Client: The target is an MmcQ/YjbR family DNA-binding protein from Alphaproteobacteria: MTRDEFRTLALSFAGTTQAPHFDRTAFKAKRIFATLAADGRSANLLLTPEEQEFFSAVNPAGFRRLANKWGDQGWTCATLADVDAGLMRDVLAKAWHLASPSKPVRPRRK

The starting minibinder is: MSREIRQTRRMIRITERFLRELRRERRRRGEPSDNGRLNRLAEEQLRKYRERYRRLRRSERARRQ

Consultant: The structures and binding effects here are computed best guesses, not measurements.

Client: Binder Leu38 rests against the target's Phe55 and Asp90, and Ala42 against its Phe54. Does mutating leucine 38 to serine and alanine 42 to proline make the binder stickier?

Consultant: No, it is predicted to be less sticky. The binder shifts, with Ser38 meeting target Gly86 and Pro42 meeting Phe54 and Val58. Serine probably offers too little nonpolar surface, and proline may strain the helix.

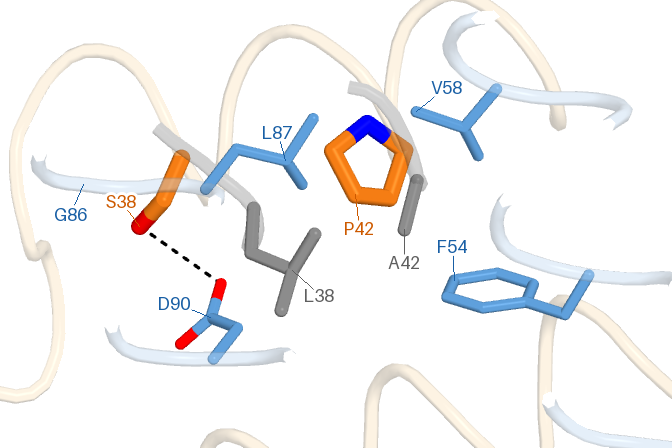
Leucine 38 to serine and alanine 42 to proline (old binder overlaid on the new pose) near target Phe54, Val58, Gly86 and Asp90, with old side chains gray, new ones orange and target residues blue. Throughout, dashed lines are the polar contacts of just the one model drawn; some don't hold up in repeat predictions, and the text doesn't count them.

Client: Phe18 contacts the target's Glu51, Phe54 and Phe55, and Glu25 forms a salt bridge with its Lys94. True or false: phenylalanine 18 to tryptophan with glutamate 25 to tyrosine strengthens binding.

Consultant: False; predicted binding gets far weaker. No reliable placement emerges, so blaming tryptophan's bulk or the missing charge is guesswork.

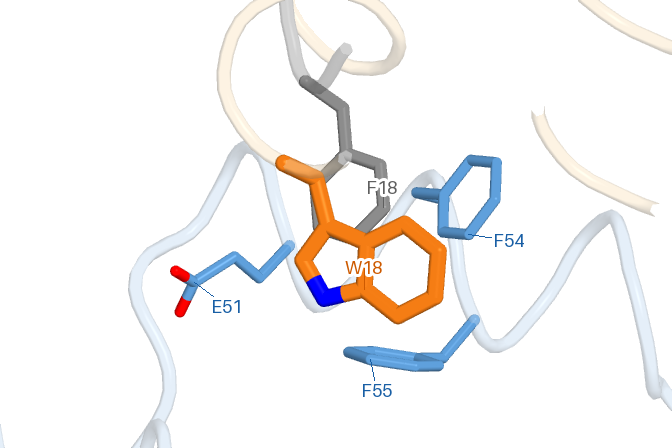
Phenylalanine 18 to tryptophan, with target Glu51, Phe54 and Phe55.

Client: Leu41 touches the target's Val58, and Ala42 its Phe54. Explain what leucine 41 to arginine with alanine 42 to serine does.

Consultant: It impairs predicted binding. The binder shifts; Arg41 still reaches target Val58, while Ser42 only grazes it and Phe54. Polar groups probably suit this greasy patch poorly.

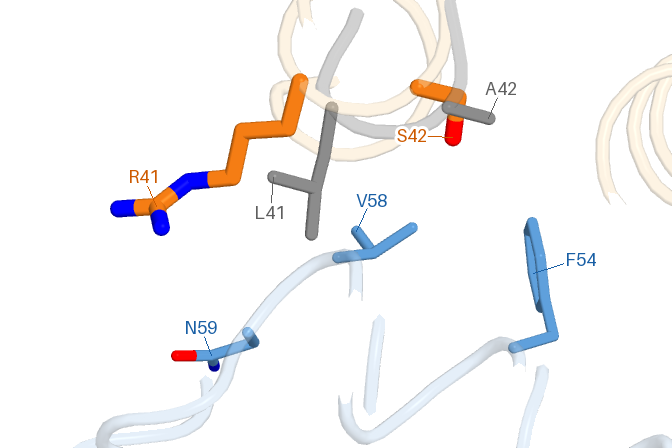
Leucine 41 to arginine and alanine 42 to serine, old binder overlaid, near target Phe54 and Val58.

Client: Ile14 lies against the target's Glu53 and Phe54, and Arg29 brushes its Trp96. Do isoleucine 14 to histidine and arginine 29 to glutamine make it stickier?

Consultant: No, less sticky in the prediction. Gln29 has no lasting contact, and His14 meets target Glu50 and Glu53 but leaves Phe54, perhaps sacrificing useful hydrophobic packing.

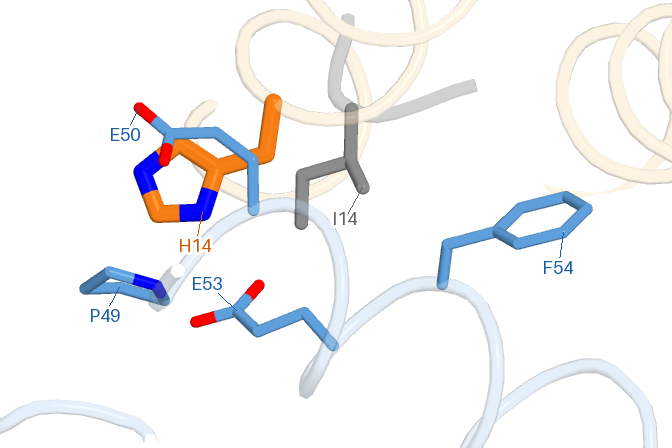
Isoleucine 14 to histidine, with target Glu50, Glu53 and Phe54.

Client: Leu41 and Gln45 both contact the target's Val58. True or false: leucine 41 to phenylalanine with glutamine 45 to alanine strengthens binding.

Consultant: True, predicted binding improves, making this the running best. Ala45 only skims target Val58, but Phe41 spans Phe54, Val58 and Leu87. The ring plausibly fills that hydrophobic patch better, though neither mutation appears alone.

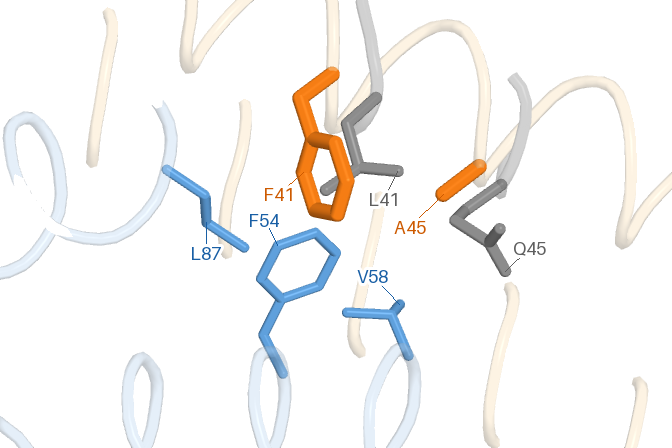
Leucine 41 to phenylalanine and glutamine 45 to alanine, with target Phe54, Val58 and Leu87.

Client: In that running best, Arg17 touches the target's Glu50, and Tyr49 its Val58. Explain what arginine 17 to glutamine with tyrosine 49 to arginine does.

Consultant: It greatly impairs predicted binding. Gln17 loses contact, and Arg49 trades packing for a hydrogen bond to the target's Ala57 backbone. That probably cannot replace a ring against valine and a positive charge near glutamate.

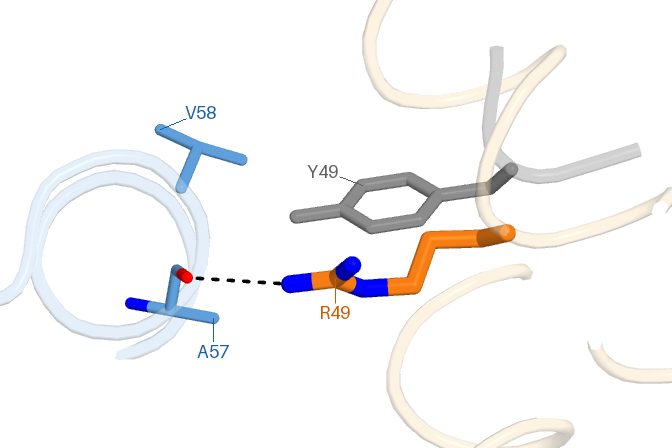
Tyrosine 49 to arginine, with target Ala57 and Val58.

Client: Arg28 has no lasting target contact, and Ala42 meets the target's Phe54. Do arginine 28 to glutamate and alanine 42 to methionine make it stickier?

Consultant: No, it is modelled as far less sticky. Glu28 stays clear and Met42 still meets target Phe54. Crowding is possible, but the contacts offer no clear explanation.

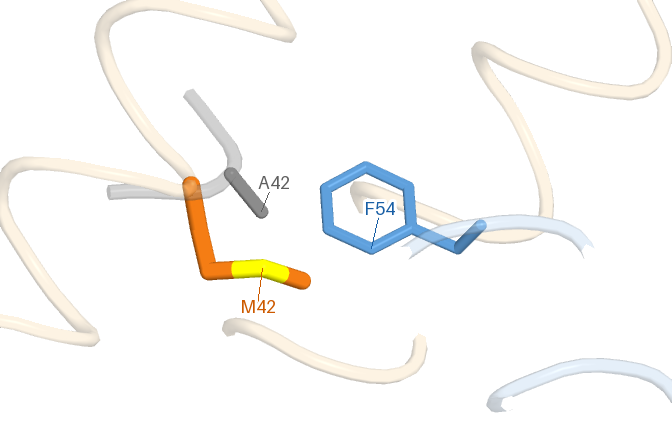
Alanine 42 to methionine, with target Phe54.

Client: Thr15 sits against the target's Phe54, and Tyr49 against its Val58. True or false: threonine 15 to phenylalanine with tyrosine 49 to arginine strengthens binding.

Consultant: False; computed binding gets weaker. The binder settles differently, with Phe15 on target Glu53, Phe54 and Ala57, and Arg49 just brushing Glu53. The new ring may not fit the original arrangement.

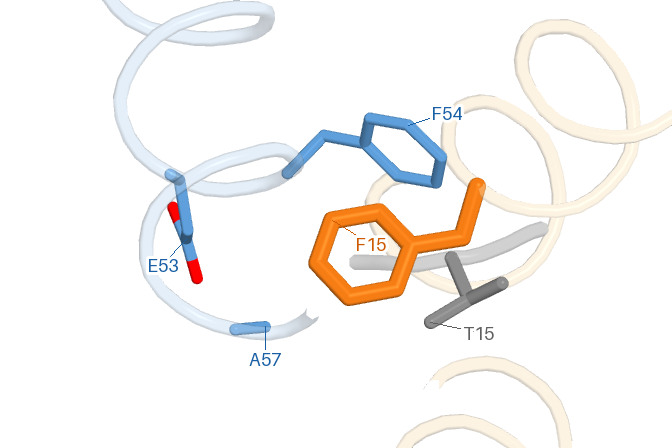
Threonine 15 to phenylalanine, with target Glu53, Phe54 and Ala57.

Client: Met11 touches the target's Ala57. Explain what methionine 11 to leucine does.

Consultant: It enhances predicted binding and joins the running best. Leu11 keeps the same partner, perhaps fitting with less flexibility to lose. Binder Glu21 also no longer sits close to the like-charged target Glu51.

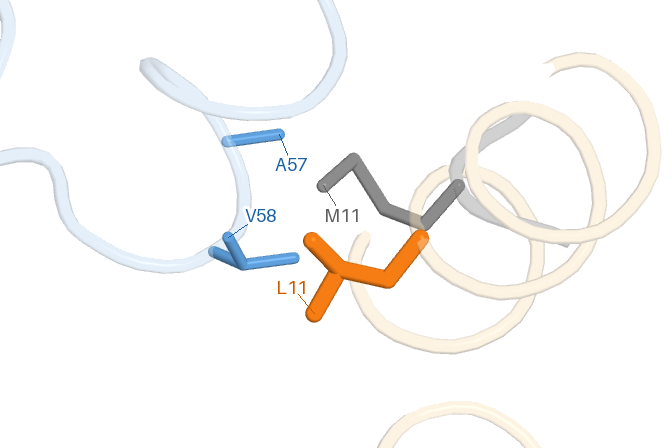
Methionine 11 to leucine, with target Ala57 and Val58.

Client: Glu21 now lacks a lasting contact, and Asn35 grazes the target's Lys94. Do glutamate 21 to leucine and asparagine 35 to glutamine make it stickier?

Consultant: Yes, stickier by prediction, so both enter the running best. Gln35 still grazes target Lys94, while Leu21 leans on Glu50 and binder Arg17 gains a salt bridge there. Removing negative charge beside target glutamates may help.

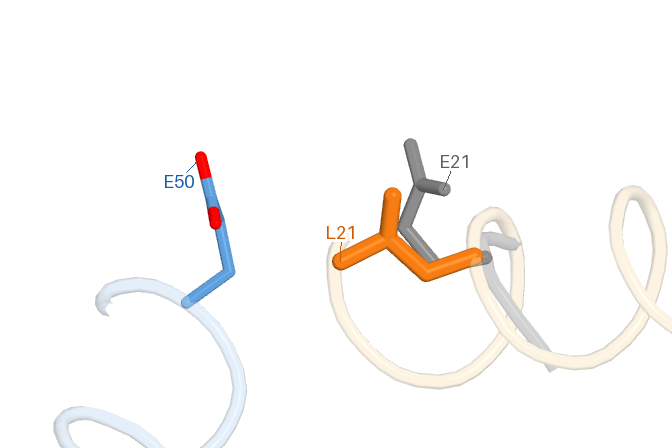
Glutamate 21 to leucine, with target Glu50.

Client: Arg37 forms a salt bridge with the target's Asp90, and Leu38 contacts its Phe55, Asp90 and Lys94. True or false: arginine 37 to histidine with leucine 38 to arginine strengthens binding.

Consultant: False; predicted binding gets far weaker. The binder shifts, His37 loses contact, and Arg38 only skims target Asp90 and Lys94. Losing both an ion pair and hydrophobic packing is the likely cost.

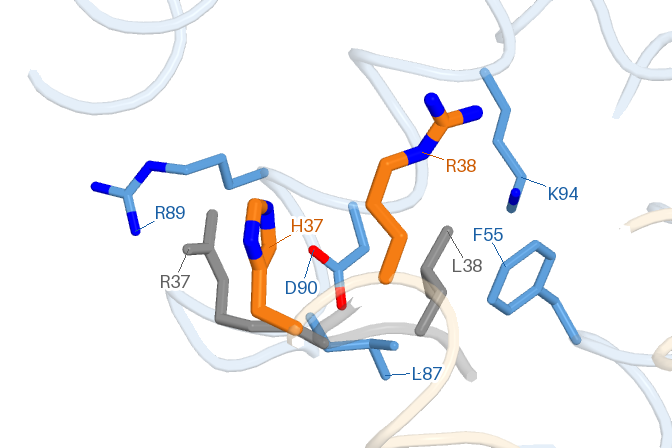
Arginine 37 to histidine and leucine 38 to arginine, with target Phe55, Asp90 and Lys94.

Client: Arg17 forms salt bridges with the target's Glu50 and Glu53, and Leu22 brushes its Lys94. Explain what arginine 17 to lysine with leucine 22 to methionine does.

Consultant: It leaves predicted binding about unchanged, and the running best stands. Met22 loses contact and Lys17 only grazes both glutamates, but keeping the positive charge may suffice.

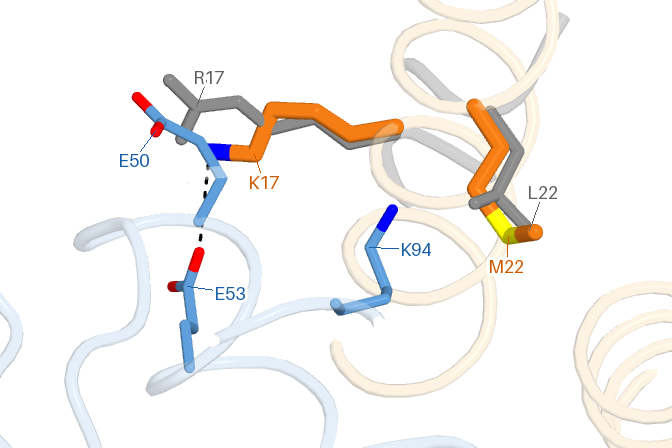
Arginine 17 to lysine and leucine 22 to methionine, with target Glu50, Glu53 and Lys94.

Client: Arg29 lies against the target's His97 and hydrogen-bonds to it, while Tyr49 covers its Val58. Do arginine 29 to methionine and tyrosine 49 to phenylalanine make it stickier?

Consultant: No, it is expected to be less sticky. Phe49 keeps its contact, but Met29 only skims target His97, so the lost hydrogen bond is a plausible cause.

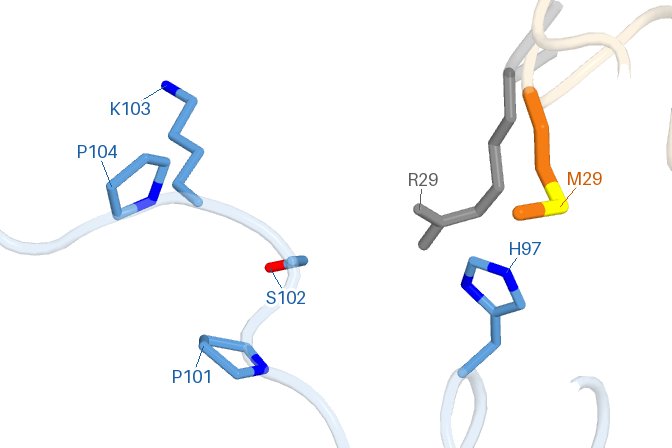
Arginine 29 to methionine, with target His97.

Client: Thr15 still meets the target's Phe54, and Arg29 its His97. True or false: threonine 15 to phenylalanine with arginine 29 to leucine strengthens binding.

Consultant: False; modelled binding gets far weaker. Both keep their partners, but the hydrogen bond disappears and binder Tyr49 leaves target Val58. Phe15's bulk may again disturb the fit.

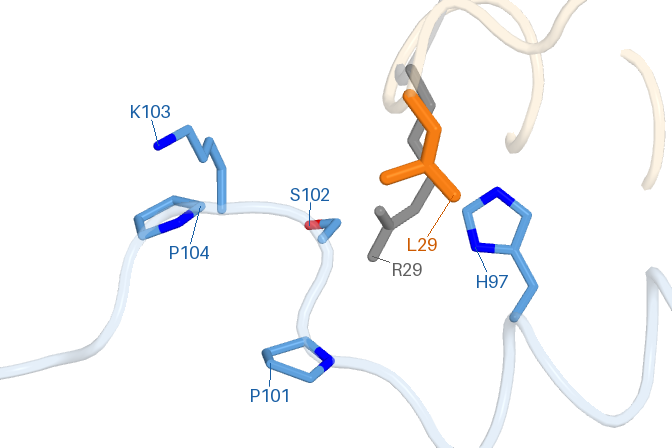
Arginine 29 to leucine, with target His97.

Client: Leu22 brushes the target's Lys94, and Pro32, in the binder's loop, has no lasting contact. Explain what leucine 22 to phenylalanine with proline 32 to glutamate does.

Consultant: It enhances predicted binding, giving a new running best. Phe22 lies against target Glu51 and Lys94, and binder Gln35 hydrogen-bonds to Lys94, although Glu25 loses its salt bridge there. The ring probably covers those side chains' carbon stems; Glu32 stays clear but might reshape the loop.

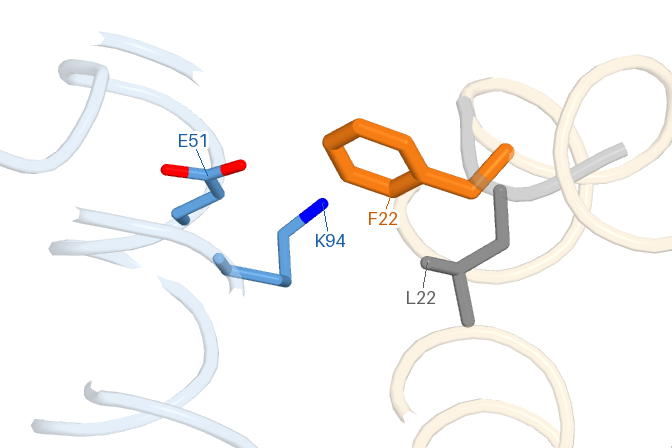
Leucine 22 to phenylalanine, with target Glu51 and Lys94.

Client: Ile14 contacts the target's Glu53, Phe54 and Ala57, and Phe18 its Phe54 and Phe55. Do isoleucine 14 to valine and phenylalanine 18 to leucine make it stickier?

Consultant: No, far less sticky in the prediction. Val14 loses target Ala57, and Leu18 leaves Phe55, touching Glu50, Glu51 and Phe54. The smaller side chains probably underfill the interface.

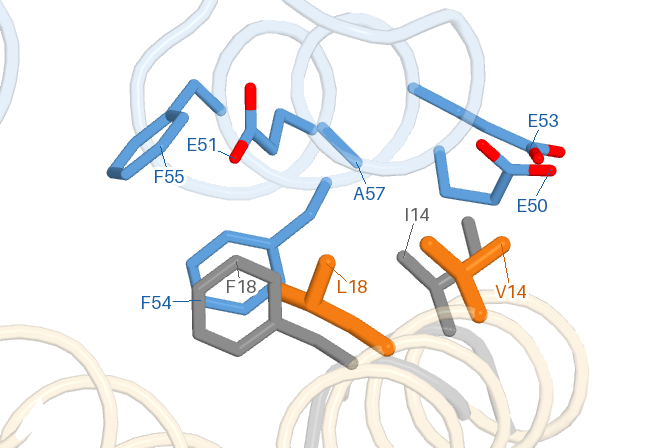
Isoleucine 14 to valine and phenylalanine 18 to leucine, with target Glu53, Phe54, Phe55 and Ala57.

Client: Which design is best overall?

Consultant: The one combining Leu11, Leu21, Phe22, Glu32, Gln35, Phe41 and Ala45, predicted to bind far better than the start: MSREIRQTRRLIRITERFLRLFRRERRRRGEESDQGRLNRFAEEALRKYRERYRRLRRSERARRQ

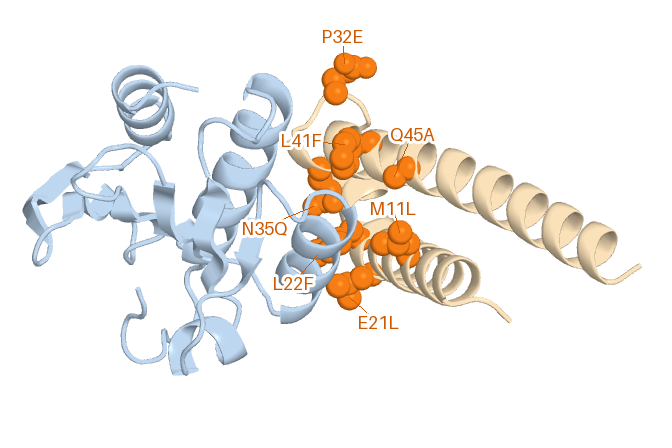
The final complex, target pale blue and binder pale orange, with changed side chains as orange spheres.

Client: What does this target want from a binder?

Consultant: The predictions favor hydrophobic cover for the target's Phe54, Phe55, Ala57, Val58 and Leu87, supplied by binder Leu11, Ile14, Phe18, Leu38, Phe41 and Tyr49, with small residues at 15 and 42. Around that core, they favor positive charges at binder positions 17 and 37 facing the target's Glu50, Glu53 and Asp90, Arg29 hydrogen-bonding to its His97, Leu21 beside its Glu50, and Phe22 and Gln35 at its Lys94.

Most mutations come in pairs, so individual blame is uncertain. Still, the predictions discourage polar or charged replacements in the core, bulk at 15 or 42, proline at 42, resizing Phe18, and removing the positive charge at 17, 29 or 37.